# Changing a nanobody against a Lachnospiraceae nitroreductase domain protein

The target is a nitroreductase TM1586 domain-containing protein from Lachnospiraceae, and the sequence here may be just one domain of it.

Target sequence: MVFSKKIYLSPDIKKDYRKYMRSLKMNKSGFLLYLVVFLEGENSLSLVHNSIFLNNYRKSDALIVGLALGKKAGINLIGNIVEDTYKKRNDFEYYSFFKSEEA

Starting nanobody (VHH): QVQLQESGGGLVQAGGSLRLSCTTSGLTFSLYILSWFRQAPGEEREFVGAIFSSGSFTDYADSVKGRFTISRDNAKNTFYLQMNSLKTEDTAVYYCAASLPTRGRPRTGNDYWGQGTQVTVSS

Residues are numbered sequentially along each chain, without an antibody numbering scheme. All structures and binding effects are computed rather than measured, and may be mistaken.

The site on the target combines a helical face running from Ile75 to Lys87, a loop carrying Phe92 and Glu93, nearby Tyr94, and a strand from Asn43 to Leu45. The nanobody's CDR2 lies against the helix, while CDR3 reaches the loop and strand. Each candidate is built from the working design, the best so far, and compared with it.

## Gly104Asp

Predicted engagement of the target by the Gly104Asp variant falls sharply. Gly104 in CDR3 forms a backbone-to-backbone hydrogen bond with the target's Asn43, whereas the candidate has no reliable binding position at all. A carboxylate may be hard to accommodate so close to the target, especially near acidic Glu93. Glycine stays.

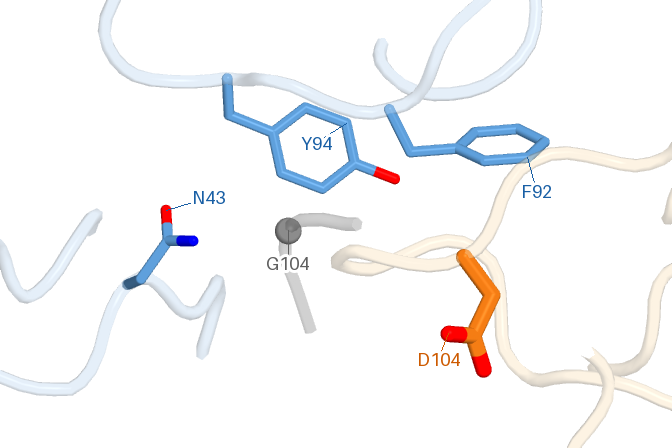
Gly104Asp laid onto the earlier design's pose, with the old residue gray, the new one orange, and target Asn43, Phe92 and Tyr94 blue. Dashes in these pictures mark polar contacts in a single prediction; the discussion ignores those that don't recur across predictions.

## Ser99Arg and Pro106Ser

Taken together, Ser99Arg and Pro106Ser are predicted to favor binding. In CDR3, Ser99 has no lasting target contact, while Arg99 rests against the target's Phe92 and the binder's Arg105 stops doing so. Position 106 only grazes target residues Asp91 to Glu93, before and after. This candidate cannot tell us which change matters, and both enter the working design.

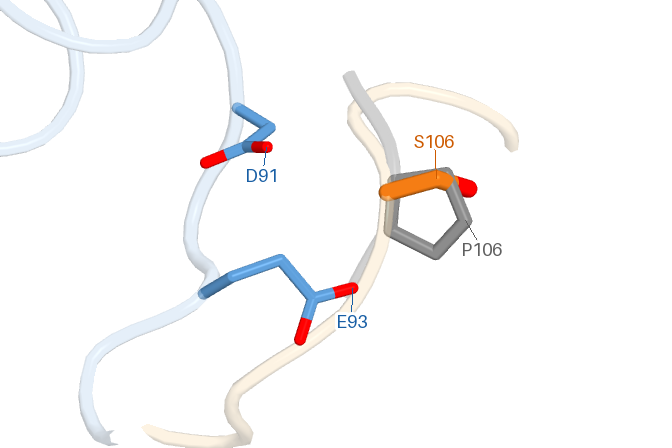
Pro106Ser beside target Asp91 and Glu93.

## Arg105Ile

As a variant of the working design, Arg105Ile is a weaker predicted binder. The backbone of Arg105 in CDR3 hydrogen-bonds to that of the target's Phe92, but isoleucine merely brushes Asn43, Phe92 and Glu93. The binder's Arg107 also loses a hydrogen bond to target Asn90. A side chain that branches next to the backbone may distort this stretch of loop, so arginine is retained.

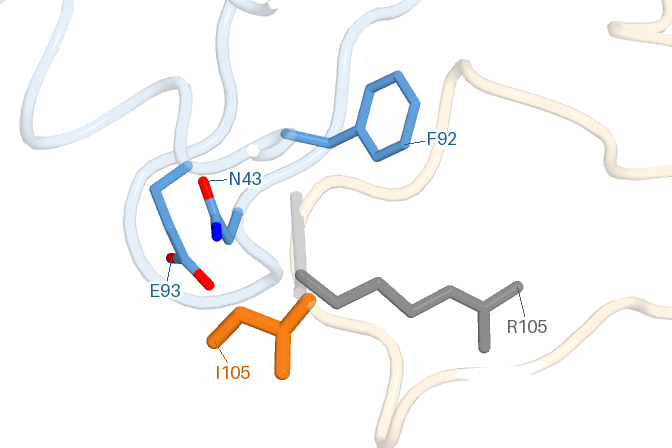
Arg105Ile with target Asn43, Phe92 and Glu93.

## Pro101Tyr and Arg107Tyr

Modelled engagement wanes with Pro101Tyr and Arg107Tyr, both in CDR3. Tyr101 keeps proline's contact with the target's Val82 and its backbone hydrogen bond to Tyr94, but trades Phe92 for Ile78. Tyr107 gives up arginine's hydrogen bonds to target Tyr86 and Asn90 and finds no steady partner. Either crowding at 101 or the losses at 107 could be responsible, and neither change is kept.

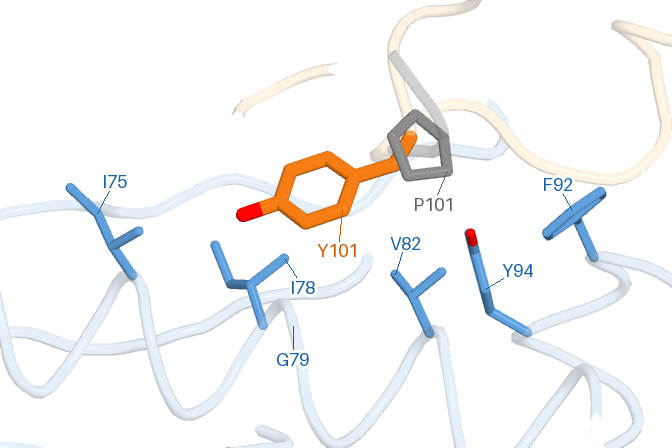
Pro101Tyr among target residues including Ile78, Val82, Phe92 and Tyr94.

## Arg99Leu

On its own, Arg99Leu appears binding-neutral in the prediction. Leucine lies against the target's Phe92 as arginine does, although the binder's Arg107 loses its hydrogen bond to Tyr86. A positive charge at 99 therefore seems unnecessary. With nothing gained, the working design keeps arginine.

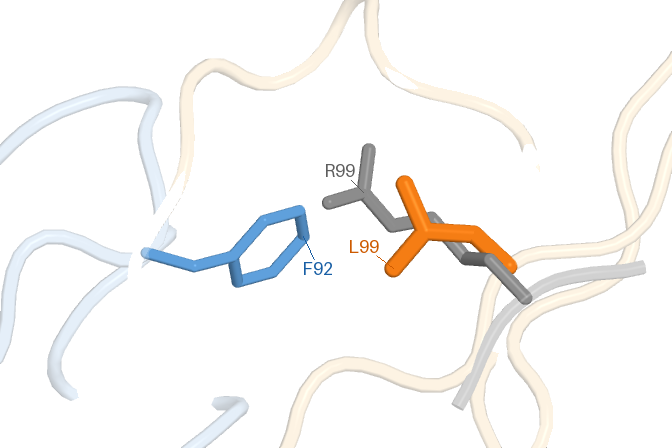
Arg99Leu next to target Phe92.

## Pro101Ser

The Pro101Ser candidate is expected to bind more strongly than the working design. Serine drops proline's contact with the target's Phe92 but preserves the Val82 contact and the backbone hydrogen bond to Tyr94. The binder's Thr102 now reaches target Ile78, while Arg107 loses its bond to Tyr86. Removing the proline ring may let CDR3 settle more comfortably against the helix. Ser101 is carried forward.

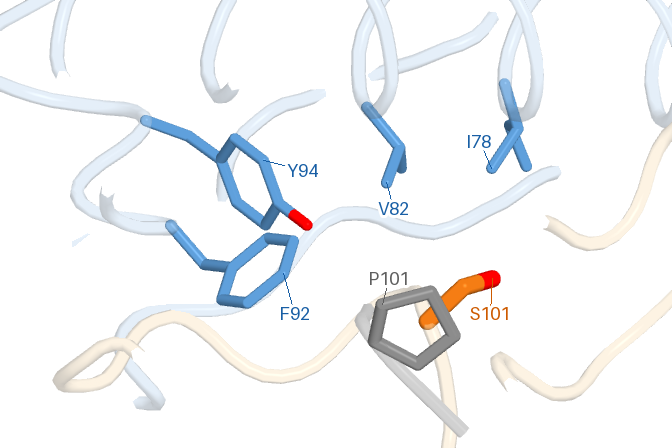
Pro101Ser with target Ile78, Val82, Phe92 and Tyr94.

## Phe57Asn and Arg99Gly

Computed engagement drops steeply with Phe57Asn and Arg99Gly. In the working design, Phe57 of CDR2 covers the target's Glu83, Tyr86 and Lys87, and Arg99 meets Phe92. The candidate cannot be placed on the target with any certainty. Losing the aromatic surface, loosening CDR3 with glycine, or both could explain this, and the pair is discarded.

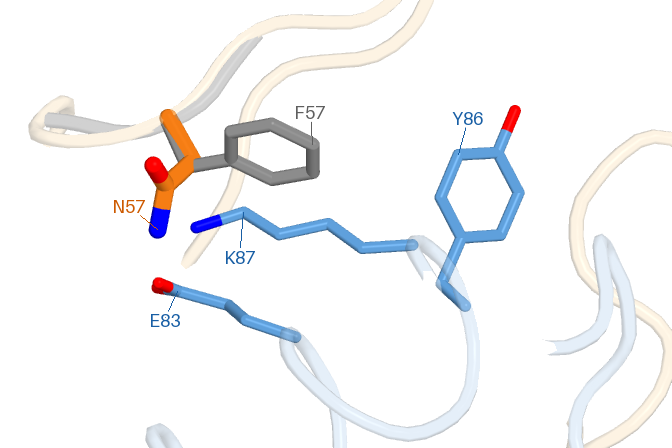
Phe57Asn laid onto the earlier design's pose, near target Glu83, Tyr86 and Lys87.

## Ser30Phe and Phe52Tyr

In combination, Ser30Phe and Phe52Tyr are predicted to disfavor binding strongly. Position 30 in CDR1 only skims the target's Ile75 with either residue. In CDR2, Phe52 nestles among target Val82, Glu83, Tyr86 and Phe92, whereas Tyr52 touches just Gly79 and Val82.

The binder's Ser54 loses its hydrogen bond to Glu83 and Phe57 leaves Lys87, though Ser106 gains a backbone bond to Glu93. The added hydroxyl plausibly displaces CDR2, but its effect is not isolated. Neither change is adopted.

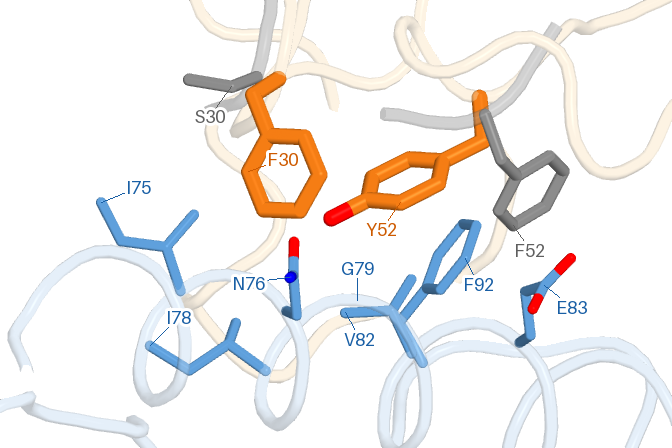
Phe52Tyr and Ser30Phe with target residues including Ile75, Gly79, Val82, Glu83 and Phe92.

## Phe57Leu

Relative to the working design, Phe57Leu is a weaker binder in the model. Leucine still meets the target's Glu83 and Lys87 but no longer reaches Tyr86. Hydrophobicity alone seems insufficient here, and the breadth of a flat ring probably helps span this part of the helix. Phe57 remains.

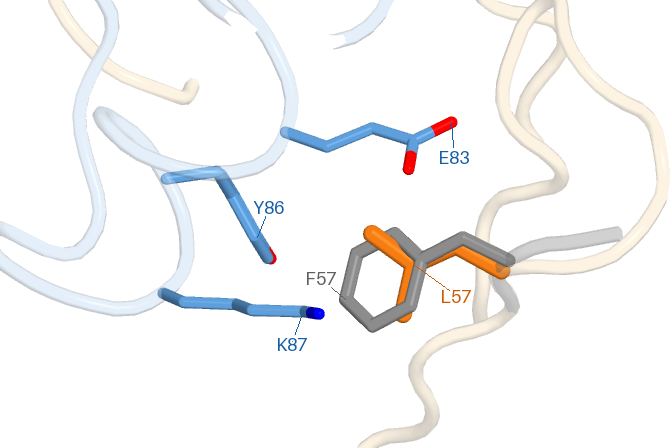
Phe57Leu against target Glu83, Tyr86 and Lys87.

## Thr102Trp

Predicted engagement declines with Thr102Trp. Like threonine, tryptophan at this CDR3 position pairs its backbone with the target's Leu45 and contacts Leu45 and Ile78. The contacts thus do not explain the decline, although the large indole may fit poorly between strand and helix. Threonine is kept.

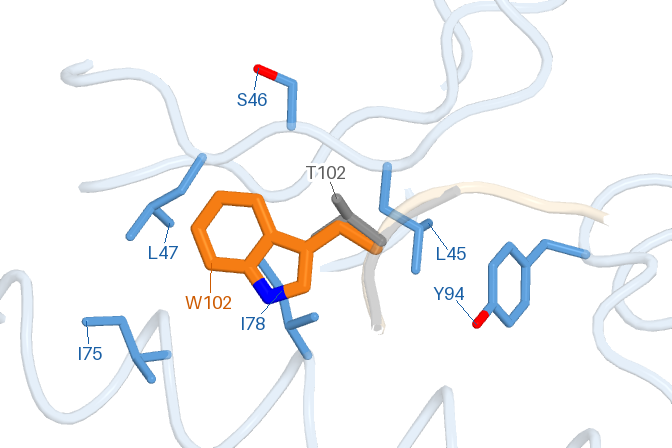
Thr102Trp among target residues including Leu45, Ile75, Ile78 and Tyr94.

## Phe52Trp and Ser106Arg

Together, Phe52Trp and Ser106Arg appear to disfavor binding greatly in the calculation. Trp52 keeps the target's Tyr86 and Phe92 but loses Val82 and Glu83, and Arg106 loses serine's faint contact with Phe92 and Glu93. As with tyrosine, a larger residue at 52 reaches less of the site, suggesting a close fit around phenylalanine. Arg106 may share the responsibility, and both changes are dropped.

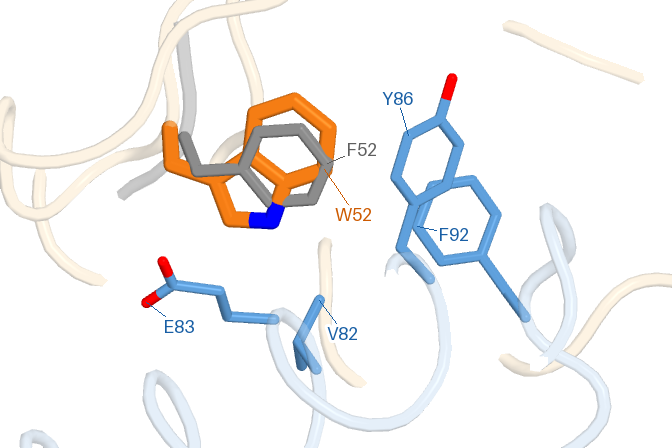
Phe52Trp with target Val82, Glu83, Tyr86 and Phe92.

## Gly104Ser

The Gly104Ser candidate is predicted to bind about as well as the working design. Serine retains glycine's backbone hydrogen bonds with the target's Asn43 and adds contact with Phe38, Asn43 and Tyr94. It also hydrogen-bonds to Glu93 and to the backbone of Phe92 and Tyr94.

These additions may only repay the cost of taking a hydroxyl out of water. Unlike aspartate, a small neutral side chain is tolerated, but Gly104 stays.

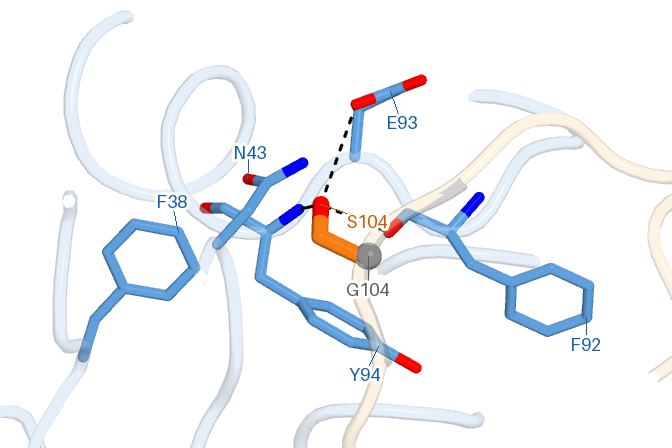
Gly104Ser with target Phe38, Asn43, Phe92, Glu93 and Tyr94.

## Ile33Val

Modelled engagement persists essentially unchanged with Ile33Val. The shorter CDR1 side chain still touches the target's Phe92, although the binder's Ser101 slips away from Val82. Either branched hydrophobic residue seems adequate, and isoleucine remains in the working design.

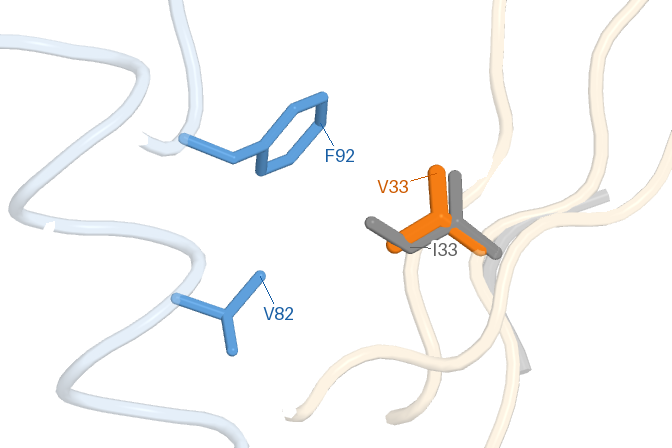
Ile33Val near target Val82 and Phe92.

## Phe57Thr

Taken alone, Phe57Thr is predicted to disfavor binding. Threonine touches the target's Glu83 and adds a hydrogen bond to it, but abandons Tyr86 and Lys87. As with leucine, coverage of the helix shrinks, and the polar bond apparently cannot compensate. The change is set aside.

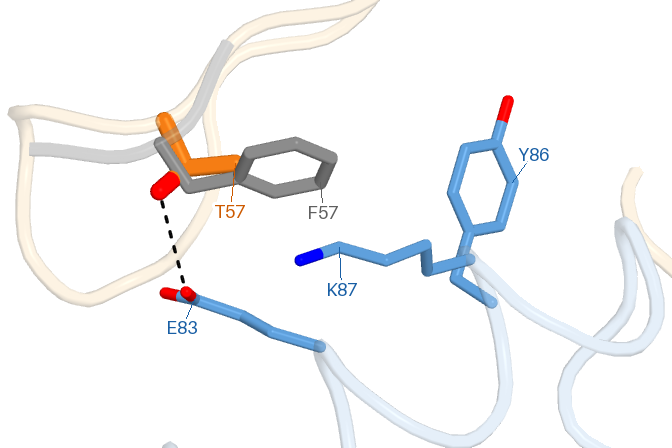
Phe57Thr with target Glu83, Tyr86 and Lys87.

## Asn110Pro

As a variant of the working design, Asn110Pro is a stronger predicted binder. Neither residue at this CDR3 position makes steady contact with the target, yet the binder's Ser106 gains a backbone hydrogen bond to target Glu93. Proline restricts backbone motion and may hold the loop in a shape suited to the site. Pro110 joins the working design.

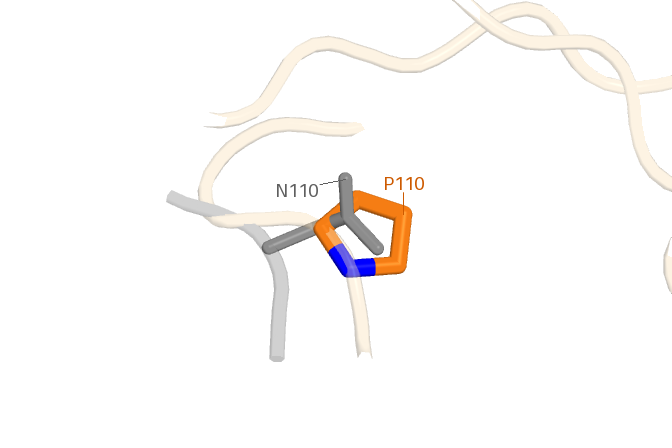
Asn110Pro, with no target residue close enough to be drawn.

## Arg99Ser

Computed engagement stays about level with Arg99Ser, which restores the starting residue. Serine loses contact with the target's Phe92, but the binder's Arg105 moves back against that ring. The two arginines seem able to substitute for each other, hinting that Pro106Ser supplied the earlier paired gain, though the background has since changed. Arg99 is retained.

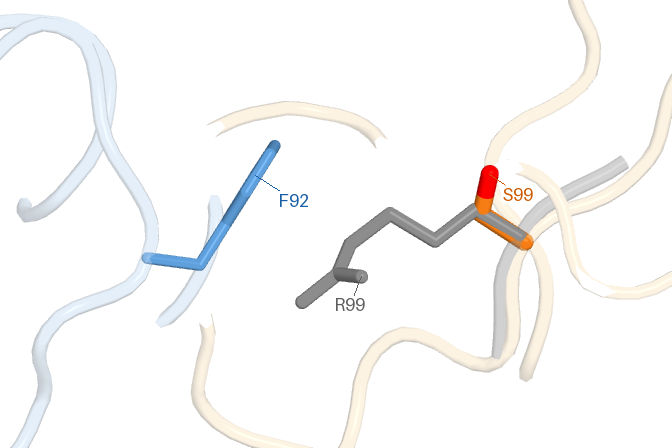
Arg99Ser beside target Phe92.

## Phe57Ala and Ser101Thr

Jointly, Phe57Ala and Ser101Thr are expected to weaken binding severely. Thr101 preserves serine's contact with the target's Val82 and its backbone bond to Tyr94, but Ala57 loses all of phenylalanine's contacts. The binder's Asp59 lets go of target Tyr86, while Ser56 bonds to Glu83 and Thr58 meets Tyr86. This CDR2 rearrangement points toward Ala57, without clearing Thr101. Neither is kept.

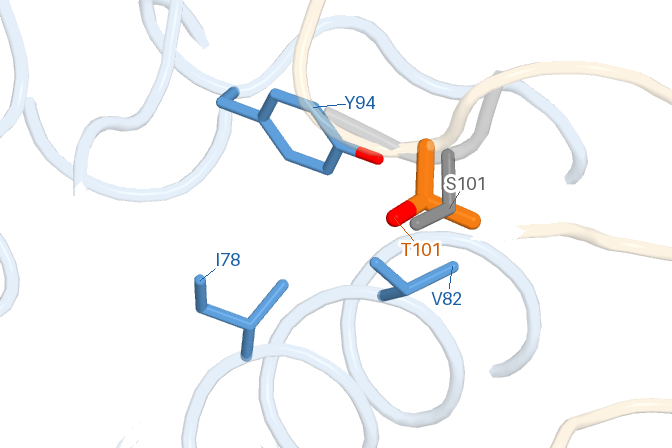
Ser101Thr with target Ile78, Val82 and Tyr94.

## Thr102Glu

Compared with the working design, Thr102Glu is a weaker predicted binder. Glutamate keeps the backbone pairing and contact with the target's Leu45 but loses Ile78, and the binder's Leu31 gains contact with Ile75. A charge probably sits poorly among these nonpolar residues, and compact threonine outperforms both larger replacements. Thr102 stays.

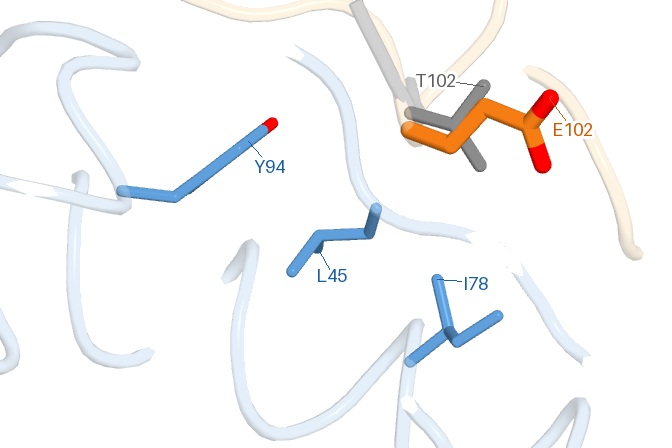
Thr102Glu with target Leu45, Ile78 and Tyr94.

## The final design

The best design carries Ser99Arg, Pro101Ser, Pro106Ser and Asn110Pro, all in CDR3. It is predicted to bind far better than the starting nanobody, and its interface is modelled with confidence.

Final sequence: QVQLQESGGGLVQAGGSLRLSCTTSGLTFSLYILSWFRQAPGEEREFVGAIFSSGSFTDYADSVKGRFTISRDNAKNTFYLQMNSLKTEDTAVYYCAARLSTRGRSRTGPDYWGQGTQVTVSS

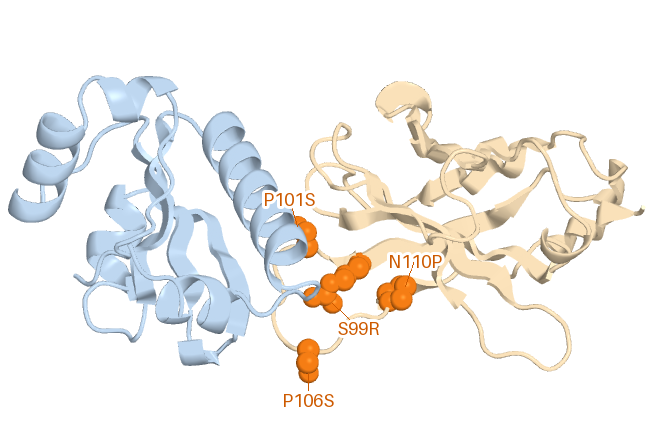
The final complex, with the target pale blue, the binder pale orange, and side chains that differ from the start as orange spheres.

## What this target wants from a binder

Against the target's helix, the predictions favor phenylalanine at binder positions 52 and 57. Phe52 fits among Val82, Glu83, Tyr86 and Phe92, and Phe57 spans Glu83, Tyr86 and Lys87. Binder residues Ser54 and Asp59 add hydrogen bonds to Glu83 and Tyr86, respectively. Isoleucine or valine at 33 serves against the target's Phe92, while position 99 accepts arginine, leucine or serine.

CDR3 holds on largely through its backbone, with Ser101 bonding to target Tyr94, Thr102 to Leu45, Gly104 to Asn43, Arg105 to Phe92 and Ser106 to Glu93. The predictions favor small, uncharged residues at 101, 102 and 104, and probably 106, with arginine at 105 and proline at 110, away from the target.

They disfavor smaller side chains at 57, tryptophan or glutamate at 102, aspartate at 104 and isoleucine at 105. Larger rings at 52 also look unfavorable, although they appear only in paired changes. Extra contacts alone do not ensure a predicted gain, and the shape of CDR3 seems to count for more.